# Tuning a minibinder against a Flavobacteriales WG repeat protein

A tyrosine on one of the target's strands was the landmark of this site, with a strand and the helix of the starting binder converging on it. The target was a WG repeat-containing protein from Flavobacteriales, possibly just one domain of it, and the binder was a 67-residue miniprotein. Nothing here was measured: the structures and the binding effects are all computational predictions.

Target sequence: MKNMLILVLLFTCSWLSGQENTALLLQKTNASELQFDTTNEDAVFIAKNKLTNKWGMYQGYANHDIKELIPPAYDSIDFFGYNAKLTGVWLDGKVGLYTSPWTYGSKKAKQTVECLYDGYKIFQVEKTVNDGLSTYQSYVDYVAVKKEGLWAWIDWMTGELKTDFLYNLDKEQMPYPEFEQEN

Starting binder: MRPSLRIADKRGVIFYVYLLRSGRRVIVYYGDRYPYVDLATMEFSKDDLSPENRALLRRIIRKEFRR

The predicted pose of the binder on its target:
């Protein structure tokens, strides 16, 4: 009897603490709704602003400062993948790209591609690096964007299209852009 | 899970480097070992690396993950 009462109290206290943490996150982000990254290694979540009904991305715990990674301006936000350099942000049925604040070449999360495209796809390519002292492999992301059923390569860091919309990625492989290897 | 870097030493030991989502640390995987490196201090957790390999890894990691 005493052991069951103790277990029930411990369980209910844990459950109540979880609800209080969610309420505090909603208050701190001025949000009506939250969605947590299922991997949640670094307390990343998206929150729907209660005034605009737009999603932003945030990092932090309820009892700590909350950092805004992506402002609440989007209809949908894809979570950054593990070890990923960029993600998609959606507005009015179109996707743009946001950089991760956690990768080399990006010091801060920012939107580098406006929400203009019908889809995006990330390809990881192994690139050999020779810096005069060592030869090693770096894994580089190349991004394709879709518009009206056709695909183009885009520089995800600058937003510059590398090709016209010429490829049917849904039915055939796109040729990767040729890049000069470092020596 | 996908690595950020693949580095071989002169003896053919392969090091895979993974950036953790926080962006503050990488994991260096080799054999059955996986020490982490703090990117702000370049300090390795407990490892069995030779001084030569630690210097190699530190140089490449600093270059590739410069903040």
């Amino acid at each position: 009897m005493k052991n069951m009462l103790i277990l029930v109290l411990l369980f209910t206290c844990s459950w109540l603490s979880g609800q209080e943490n969610t309420a505090l996150l909603l208050q701190k982000t001025n949000a009506s709704e939250l969605q947590f990254d299922t991997t949640n290694e670094d307390a990343v979540f998206i929150a729907k602003n209660k005034l605009t009904n737009k999603w932003g991305m945030y990092q932090g715990y309820a009892n700590h400062d909350i950092k805004e990674l992506i402002p609440p301006a989007y209809d949908s936000i894809d979570f950054f993948g593990y070890n990923a350099k960029l993600t998609g942000v959606w507005l009015d049925g179109k996707v743009g790209l946001y950089t991760s604040p956690w990768t080399y070449g990006s010091k801060k999360a920012k939107q580098t591609v406006e929400c203009l495209y019908d889809g995006y796809k990330i390809f990881q390519v192994e690139k050999t690096v020779n810096d005069g002292l060592s030869t090693y492999q770096s894994y580089v992301d190349y991004v394709a964007v879709k518009k009206e059923g056709l695909w183009a390569w885009i520089d995800w860091m600058t937003g510059e299209l590398k090709t016209d919309f010429l490829y049917n990625l849904d039915k055939e492989q796109m040729p990767y852009p040729e890049f000069e290897q470092e020596n | 899970m996908r690595p950020s870097l693949r580095i071989a030493d002169k003896r053919g030991v392969i090091f895979y480097v993974y950036l953790l989502r926080s962006g503050r640390r990488v994991i260096v995987y080799y054999g059955d070992r996986y020490p982490y490196v703090d990117l702000a201090t370049m300090e390795f957790s407990k490892d069995d690396l030779s001084p030569e390999n630690r210097a190699l890894l530190r140089r490449i990691i600093r270059k590739e993950f410069r903040r």

That tyrosine was target Y136. Binder L5, I7 and I60 packed against it, while K63 and E64 hydrogen-bonded to it. Next door, the binder's first strand paired with the target backbone at Q137 and Y139, and binder R59 and K63 formed salt bridges with target D131. A binder loop carrying R21 and S22 reached a second patch around target D37, D42 and F80.

Each trial was built on, and compared with, the best design so far, which I'll call the template.

## Trial 1: R21E and F65L

Taken together, R21E and F65L appeared binding-neutral in the prediction, so the template stayed. Binder R21 had made a salt bridge with target D37 and hydrogen bonds to T39, the F80 backbone and W102. Glutamate put a like charge near D37, but kept a bond to T39, added one to the G81 backbone and packed against N40, F80 and G81. Nearby, binder R25 gained a salt bridge with target E41. Position 65, in the helix, only grazed target Y104 either way. Tolerating a charge reversal suggested that the D37 bridge was replaceable.

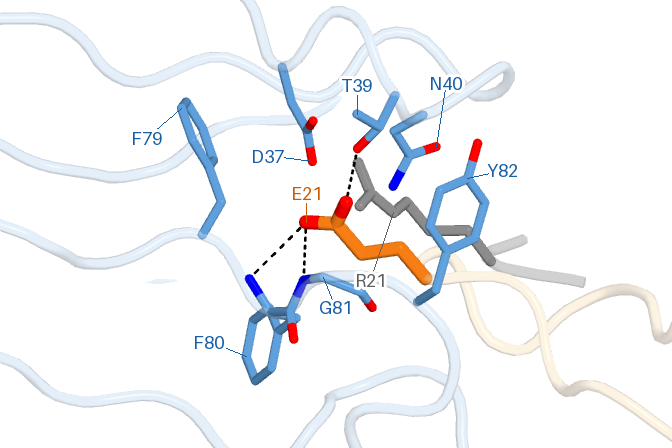
R21E near target D37, T39, N40, F80 and G81, with the old side chain gray, the new one orange and target residues blue. Throughout, dashed lines are the polar contacts of just the one model drawn; the text follows the consensus of the predictions, so the two can differ.

## Trial 2: E64Q and F65L

Here's the takeaway for E64Q with F65L: predicted binding held steady, and neither was kept. In the binder helix, glutamine hydrogen-bonded to and packed against target Y136 just as glutamate had. An amide can also accept a hydrogen bond, so the negative charge was probably unnecessary. L65 again only brushed target Y104, and binder K63 lost its bond to Y136 at no evident net cost.

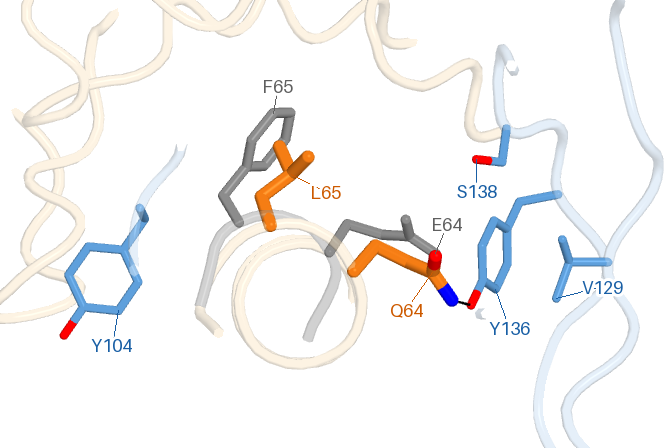
E64Q and F65L with target Y104, V129, Y136 and S138.

## Trial 3: P3Q and R59E

The predicted affinity of the P3Q/R59E variant came out far behind the template's, and it was discarded. It had no reliable bound pose, leaving only the old contacts to reason from. Binder P3, just ahead of the first strand, had packed on target Y139 and bonded to Q124 through its backbone. R59, in the helix, had engaged target D131, L133 and S134. Glutamate could have repelled D131, and glutamine could have loosened the approach to the strand, but their effects were not separated.

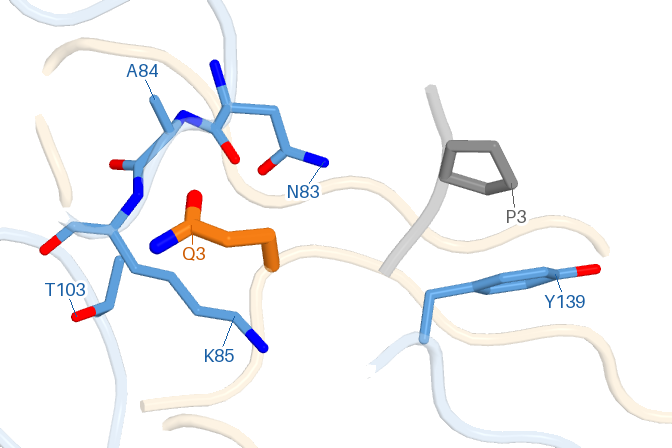
P3Q laid onto the template's pose, near target N83, K85 and Y139.

## Trial 4: I60P, K63I, F65S and R67N

I60P, K63I, F65S and R67N together were expected to weaken binding severely, and were dropped. No trustworthy complex emerged. Binder I60 had packed on target Y136, and K63 had linked Y136 and D131, whereas F65 and the terminal R67 had made little or no contact. Proline tends to break helices and isoleucine cannot form a salt bridge, so damage to the helix facing Y136 was a plausible cause, though no single substitution could be blamed.

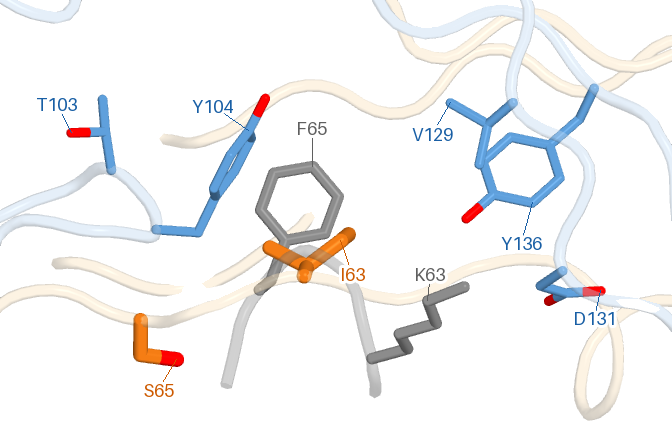
K63I and F65S laid onto the template's pose, with target Y104, D131 and Y136.

## Trial 5: S4F

The modeled complex suggested that S4F did not appreciably change binding, and the template stood. Serine, in the binder's first strand, had hydrogen-bonded to target N83. Phenylalanine traded that bond for packing against N83 and K85, while the backbone pairing with Y139 survived. This position apparently depended more on its backbone than on its side chain.

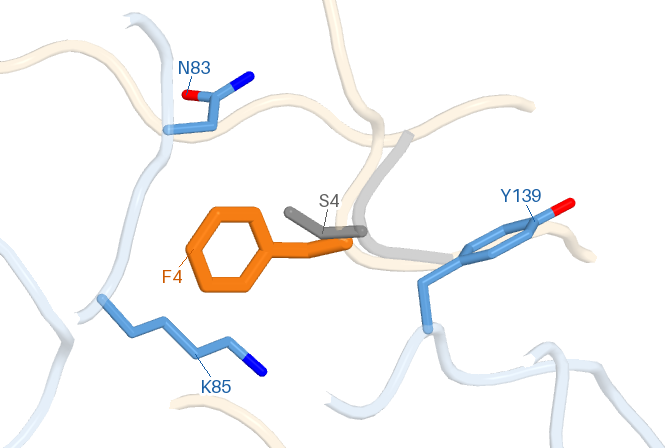
S4F beside target N83, K85 and Y139.

## Trial 6: R21P

Incorporating R21P was predicted to boost affinity, and this variant became the template. The binder loop gave up arginine's salt bridge to target D37 and its hydrogen bonds. Proline instead packed against target N40 and G81, and neighboring binder S22 settled against D42.

Together with the glutamate variant, this suggested that position 21 did not need a positive charge. Proline restricts the backbone and is cheaper to bury than a long charged side chain, which may have helped the loop sit snugly.

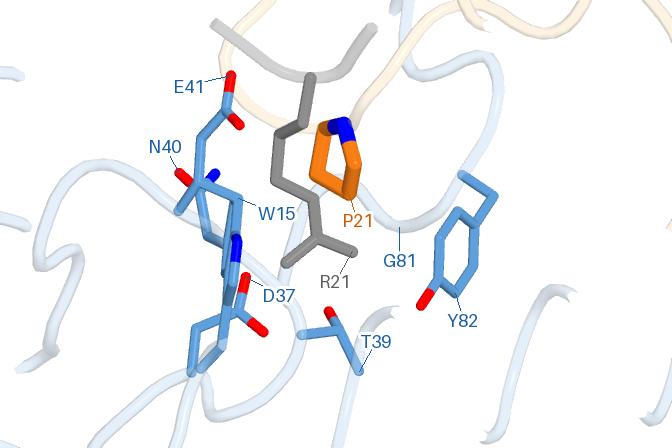
R21P among target D37, T39, N40, G81 and Y82.

## Trial 7: R24A and R59M

Taken as a pair, R24A and R59M appeared to disfavor binding in the model and were rejected. Binder R24, in a loop, had no consistent target contact, and alanine barely reached target W102. The clearer change was in the helix, where methionine kept R59's packing on target L133 but lost the D131 salt bridge and S134 hydrogen bond. A new bond from binder E64 to target S138 did not rescue the design. The lost polar contacts were the likelier cause, although R24A could have contributed.

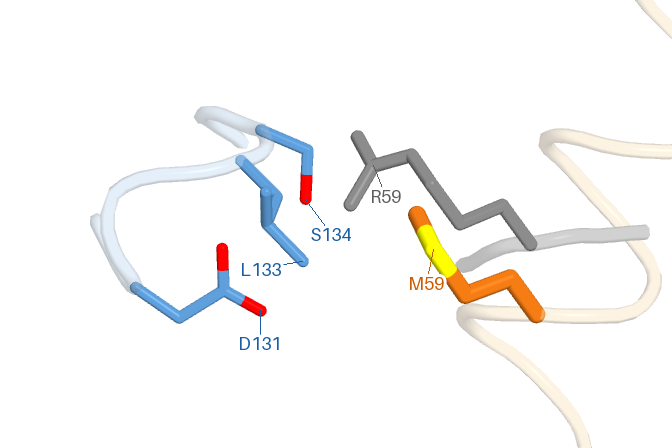
R59M facing target D131, L133 and S134.

## Trial 8: R2E and S4A

Here's the takeaway for R2E with S4A: predicted binding improved, and both joined R21P in the template. Near the binder's N-terminus, R2 had hydrogen-bonded to the backbone of target Q124. Glutamate packed against Q124 and Y139 and bonded to N83 through its own backbone. A4 swapped serine's hydrogen bond to N83 for packing and kept the strand pairing with Y139.

A closer fit at the start of the strand could explain the gain, but the credit belonged to the pair. As with S4F, the serine hydroxyl looked dispensable.

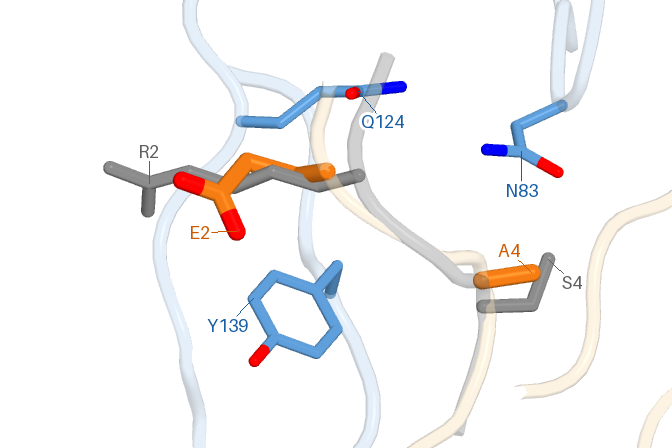
R2E and S4A with target N83, Q124 and Y139.

## Trial 9: R66Y

The computed affinity of the R66Y variant came out behind the template's, so arginine stayed. Just past the binder helix, R66 had lain against target Y104. Tyrosine found no lasting contact, and elsewhere binder P21 lost its packing on target G81. One might have expected the aromatic rings to stack, but they did not. Whether the cost arose locally or from a shift in the pose was unclear.

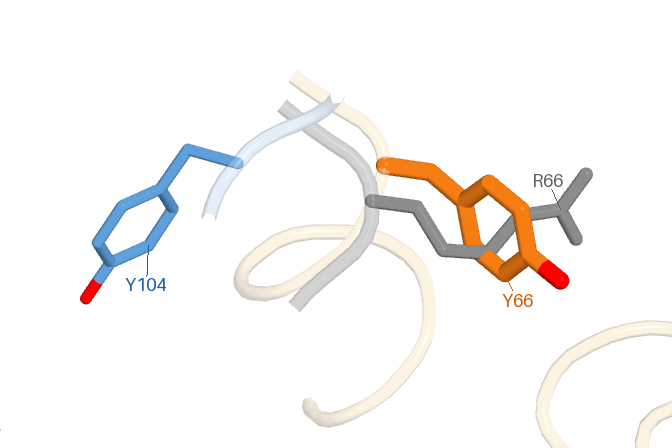
R66Y and target Y104.

## Trial 10: L20M and I27K

L20M with I27K was expected to improve binding, and both entered the template. In the binder loop, L20 had packed on target E41 and Y82, whereas methionine lay against D42. In the third strand, I27 had made no regular contact, but lysine reached target E41 to form a salt bridge, a natural match for this acidic loop.

Binder L19 also gained a backbone hydrogen bond with target A84 and packing on A84 and K85, while the N-terminal residues lost contacts with Y82 and N83. The benefit may have come from this reseating as much as from either side chain.

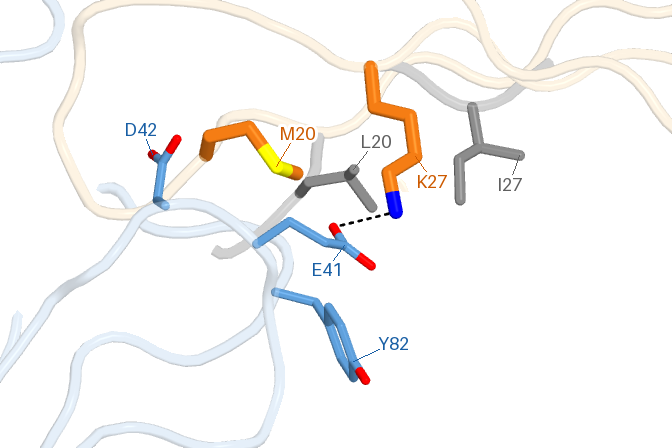
L20M and I27K near target E41, D42 and Y82.

## Trial 11: L56Q

The modeled complex suggested that L56Q loosened binding, so it was not adopted. Leucine, in the binder helix, had only skimmed target S134, and glutamine made a hydrogen bond to it. Farther away, binder L39 and A40 gained packing on target W102, but binder L19 lost it, and hydrogen bonds to target Q124 and E41 disappeared. The local contacts did not explain the result. Perhaps leucine had supported the binder's own hydrophobic packing.

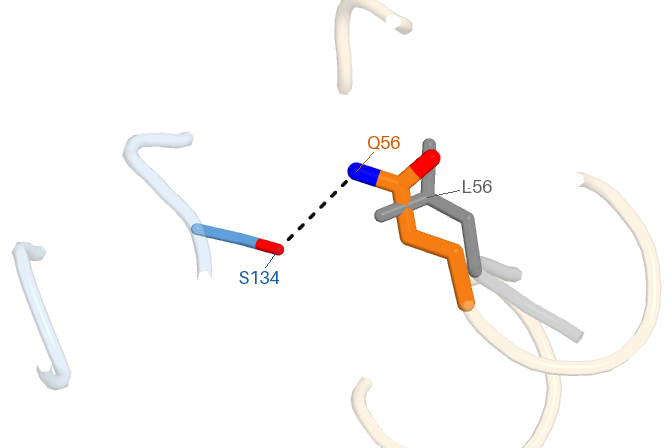
L56Q next to target S134.

## Trial 12: P35V and A40E

Incorporating P35V and A40E was predicted not to alter affinity much, and the template was retained. Position 35, in the binder's fourth strand, made no stable target contact with either residue. Binder A40, in a loop, had packed on target Y104, and glutamate lost that contact. New backbone bonds to target N83 and packing of binder M20 on target Y82 may have compensated.

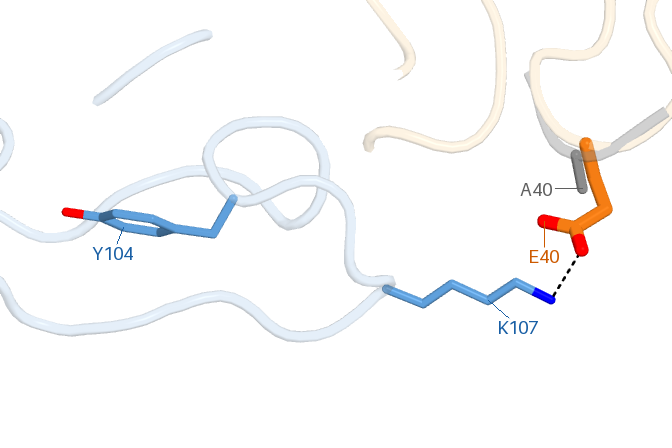
A40E with target Y104 and K107.

## Trial 13: Y29F and Y36F

Taken together, Y29F and Y36F appeared to disfavor predicted binding, and both tyrosines stayed. Each substitution removed just a hydroxyl. Binder Y29, in the third strand, had no persistent target contact, but Y36, in the fourth, had hydrogen-bonded to target E41, which phenylalanine could not do. Binder L19 also lost its hold on target A84, while the N-terminus gained contacts with Y82 and N83. The Y36 hydroxyl was the natural suspect, though it was never tested alone.

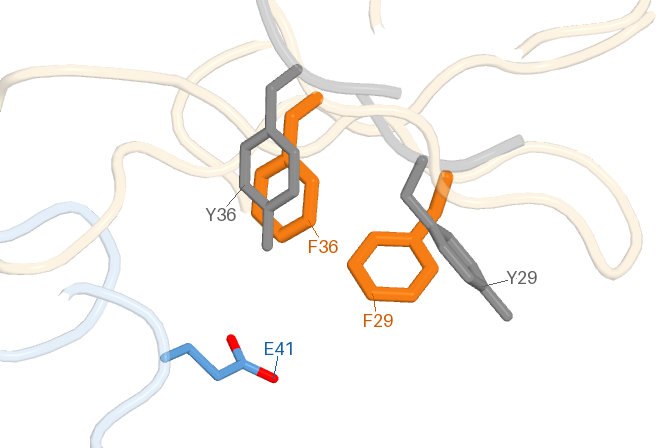
Y29F and Y36F with target E41.

## Trial 14: E2D, I7R, M20R and R59K

Here's the takeaway for E2D, I7R, M20R and R59K: predicted binding deteriorated sharply, and none was carried forward. The variant could not be placed on the target with confidence. In the template, binder E2 had packed on target Q124 and Y139, I7 on Y136 and M20 on D42, while R59 bridged to D131. I7R put a charge into the hydrophobic cluster at Y136, and lysine may not have reproduced R59's reach and hydrogen bonding. Both were plausible causes, but neither was isolated.

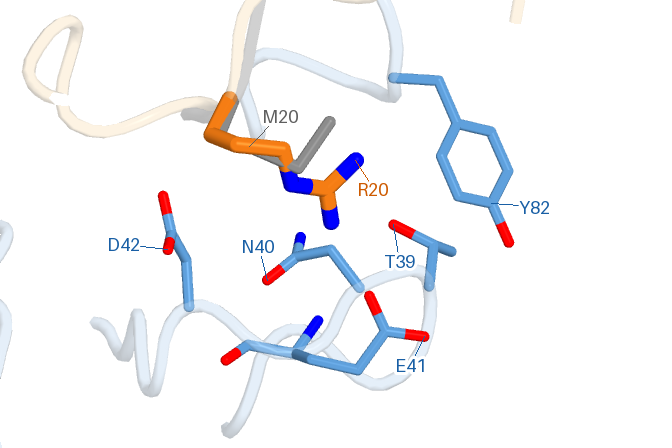
M20R laid onto the template's pose, near target N40, E41, D42 and Y82.

## Trial 15: V13L, P35V, F65L and R66A

The predicted affinity of the variant with V13L, P35V, F65L and R66A came out ahead, and it became the template. Binder strand positions 13 and 35 had no steady contact with the target before or after. By now F65 packed on target W102, and leucine kept that packing while adding a backbone hydrogen bond to it. A66 gave up arginine's contact with target Y104, so that contact alone probably did not explain the R66Y result.

A better fit of the helix end against W102 was one possible reason for the gain. However, F65L and P35V had each appeared in neutral combinations earlier, so no individual substitution earned the credit.

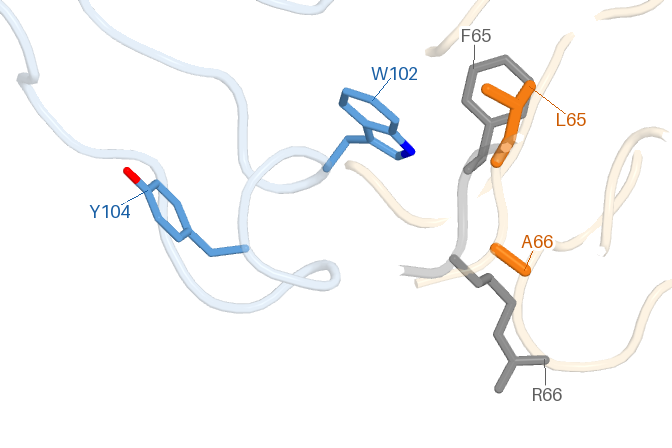
F65L and R66A beside target W102 and Y104.

## What this target wants from a binder

The best design came from trial 15 and was predicted to bind far better than the start. It carried R2E, S4A, V13L, L20M, R21P, I27K, P35V, F65L and R66A.

Final binder: MEPALRIADKRGLIFYVYLMPSGRRVKVYYGDRYVYVDLATMEFSKDDLSPENRALLRRIIRKELAR

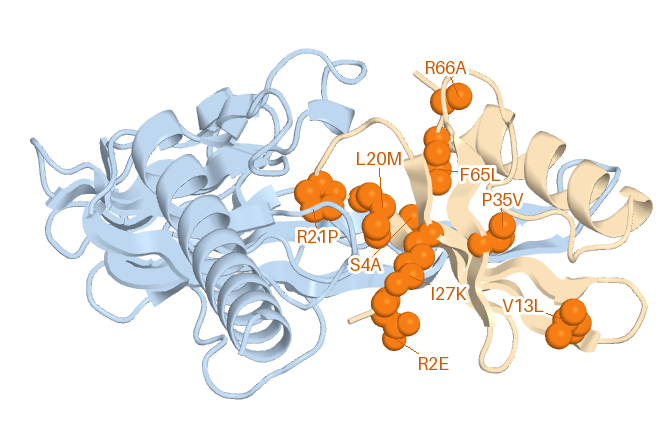
The final complex, with the target pale blue, the binder pale orange and the side chains that differ from the start as orange spheres.

The predictions favored keeping hydrophobic binder residues at 5, 7 and 60 around target Y136, with a hydrogen-bonding side chain at 64. They also favored backbone pairing from binder positions 4 and 6 to target Y139 and Q137, with side-chain freedom at 4. Target D131 was best served by R59 and K63, as every variant altering either fared worse, though always alongside other substitutions.

At the second patch, the clearest single gain was proline at binder position 21, which ended up against target N40, D42, V44, F80 and A84. Binder L19 bonded to the A84 backbone, while S22, R25 and Y36 supplied polar partners for target E41 and D42. K27's bridge to E41 did not appear in the final model, so it looked less dependable. Target W102 took hydrophobic packing from binder L19 and L65.

The predictions argued against glutamine at 56 and tyrosine at 66. More tentatively, they disfavored proline within the helix, charge at 7 and loss of the Y36 hydroxyl. Above all, they favored overall fit over any one polar contact: gaining a hydrogen bond at 56 came with weaker predicted binding, while giving up a salt bridge at 21 came with stronger.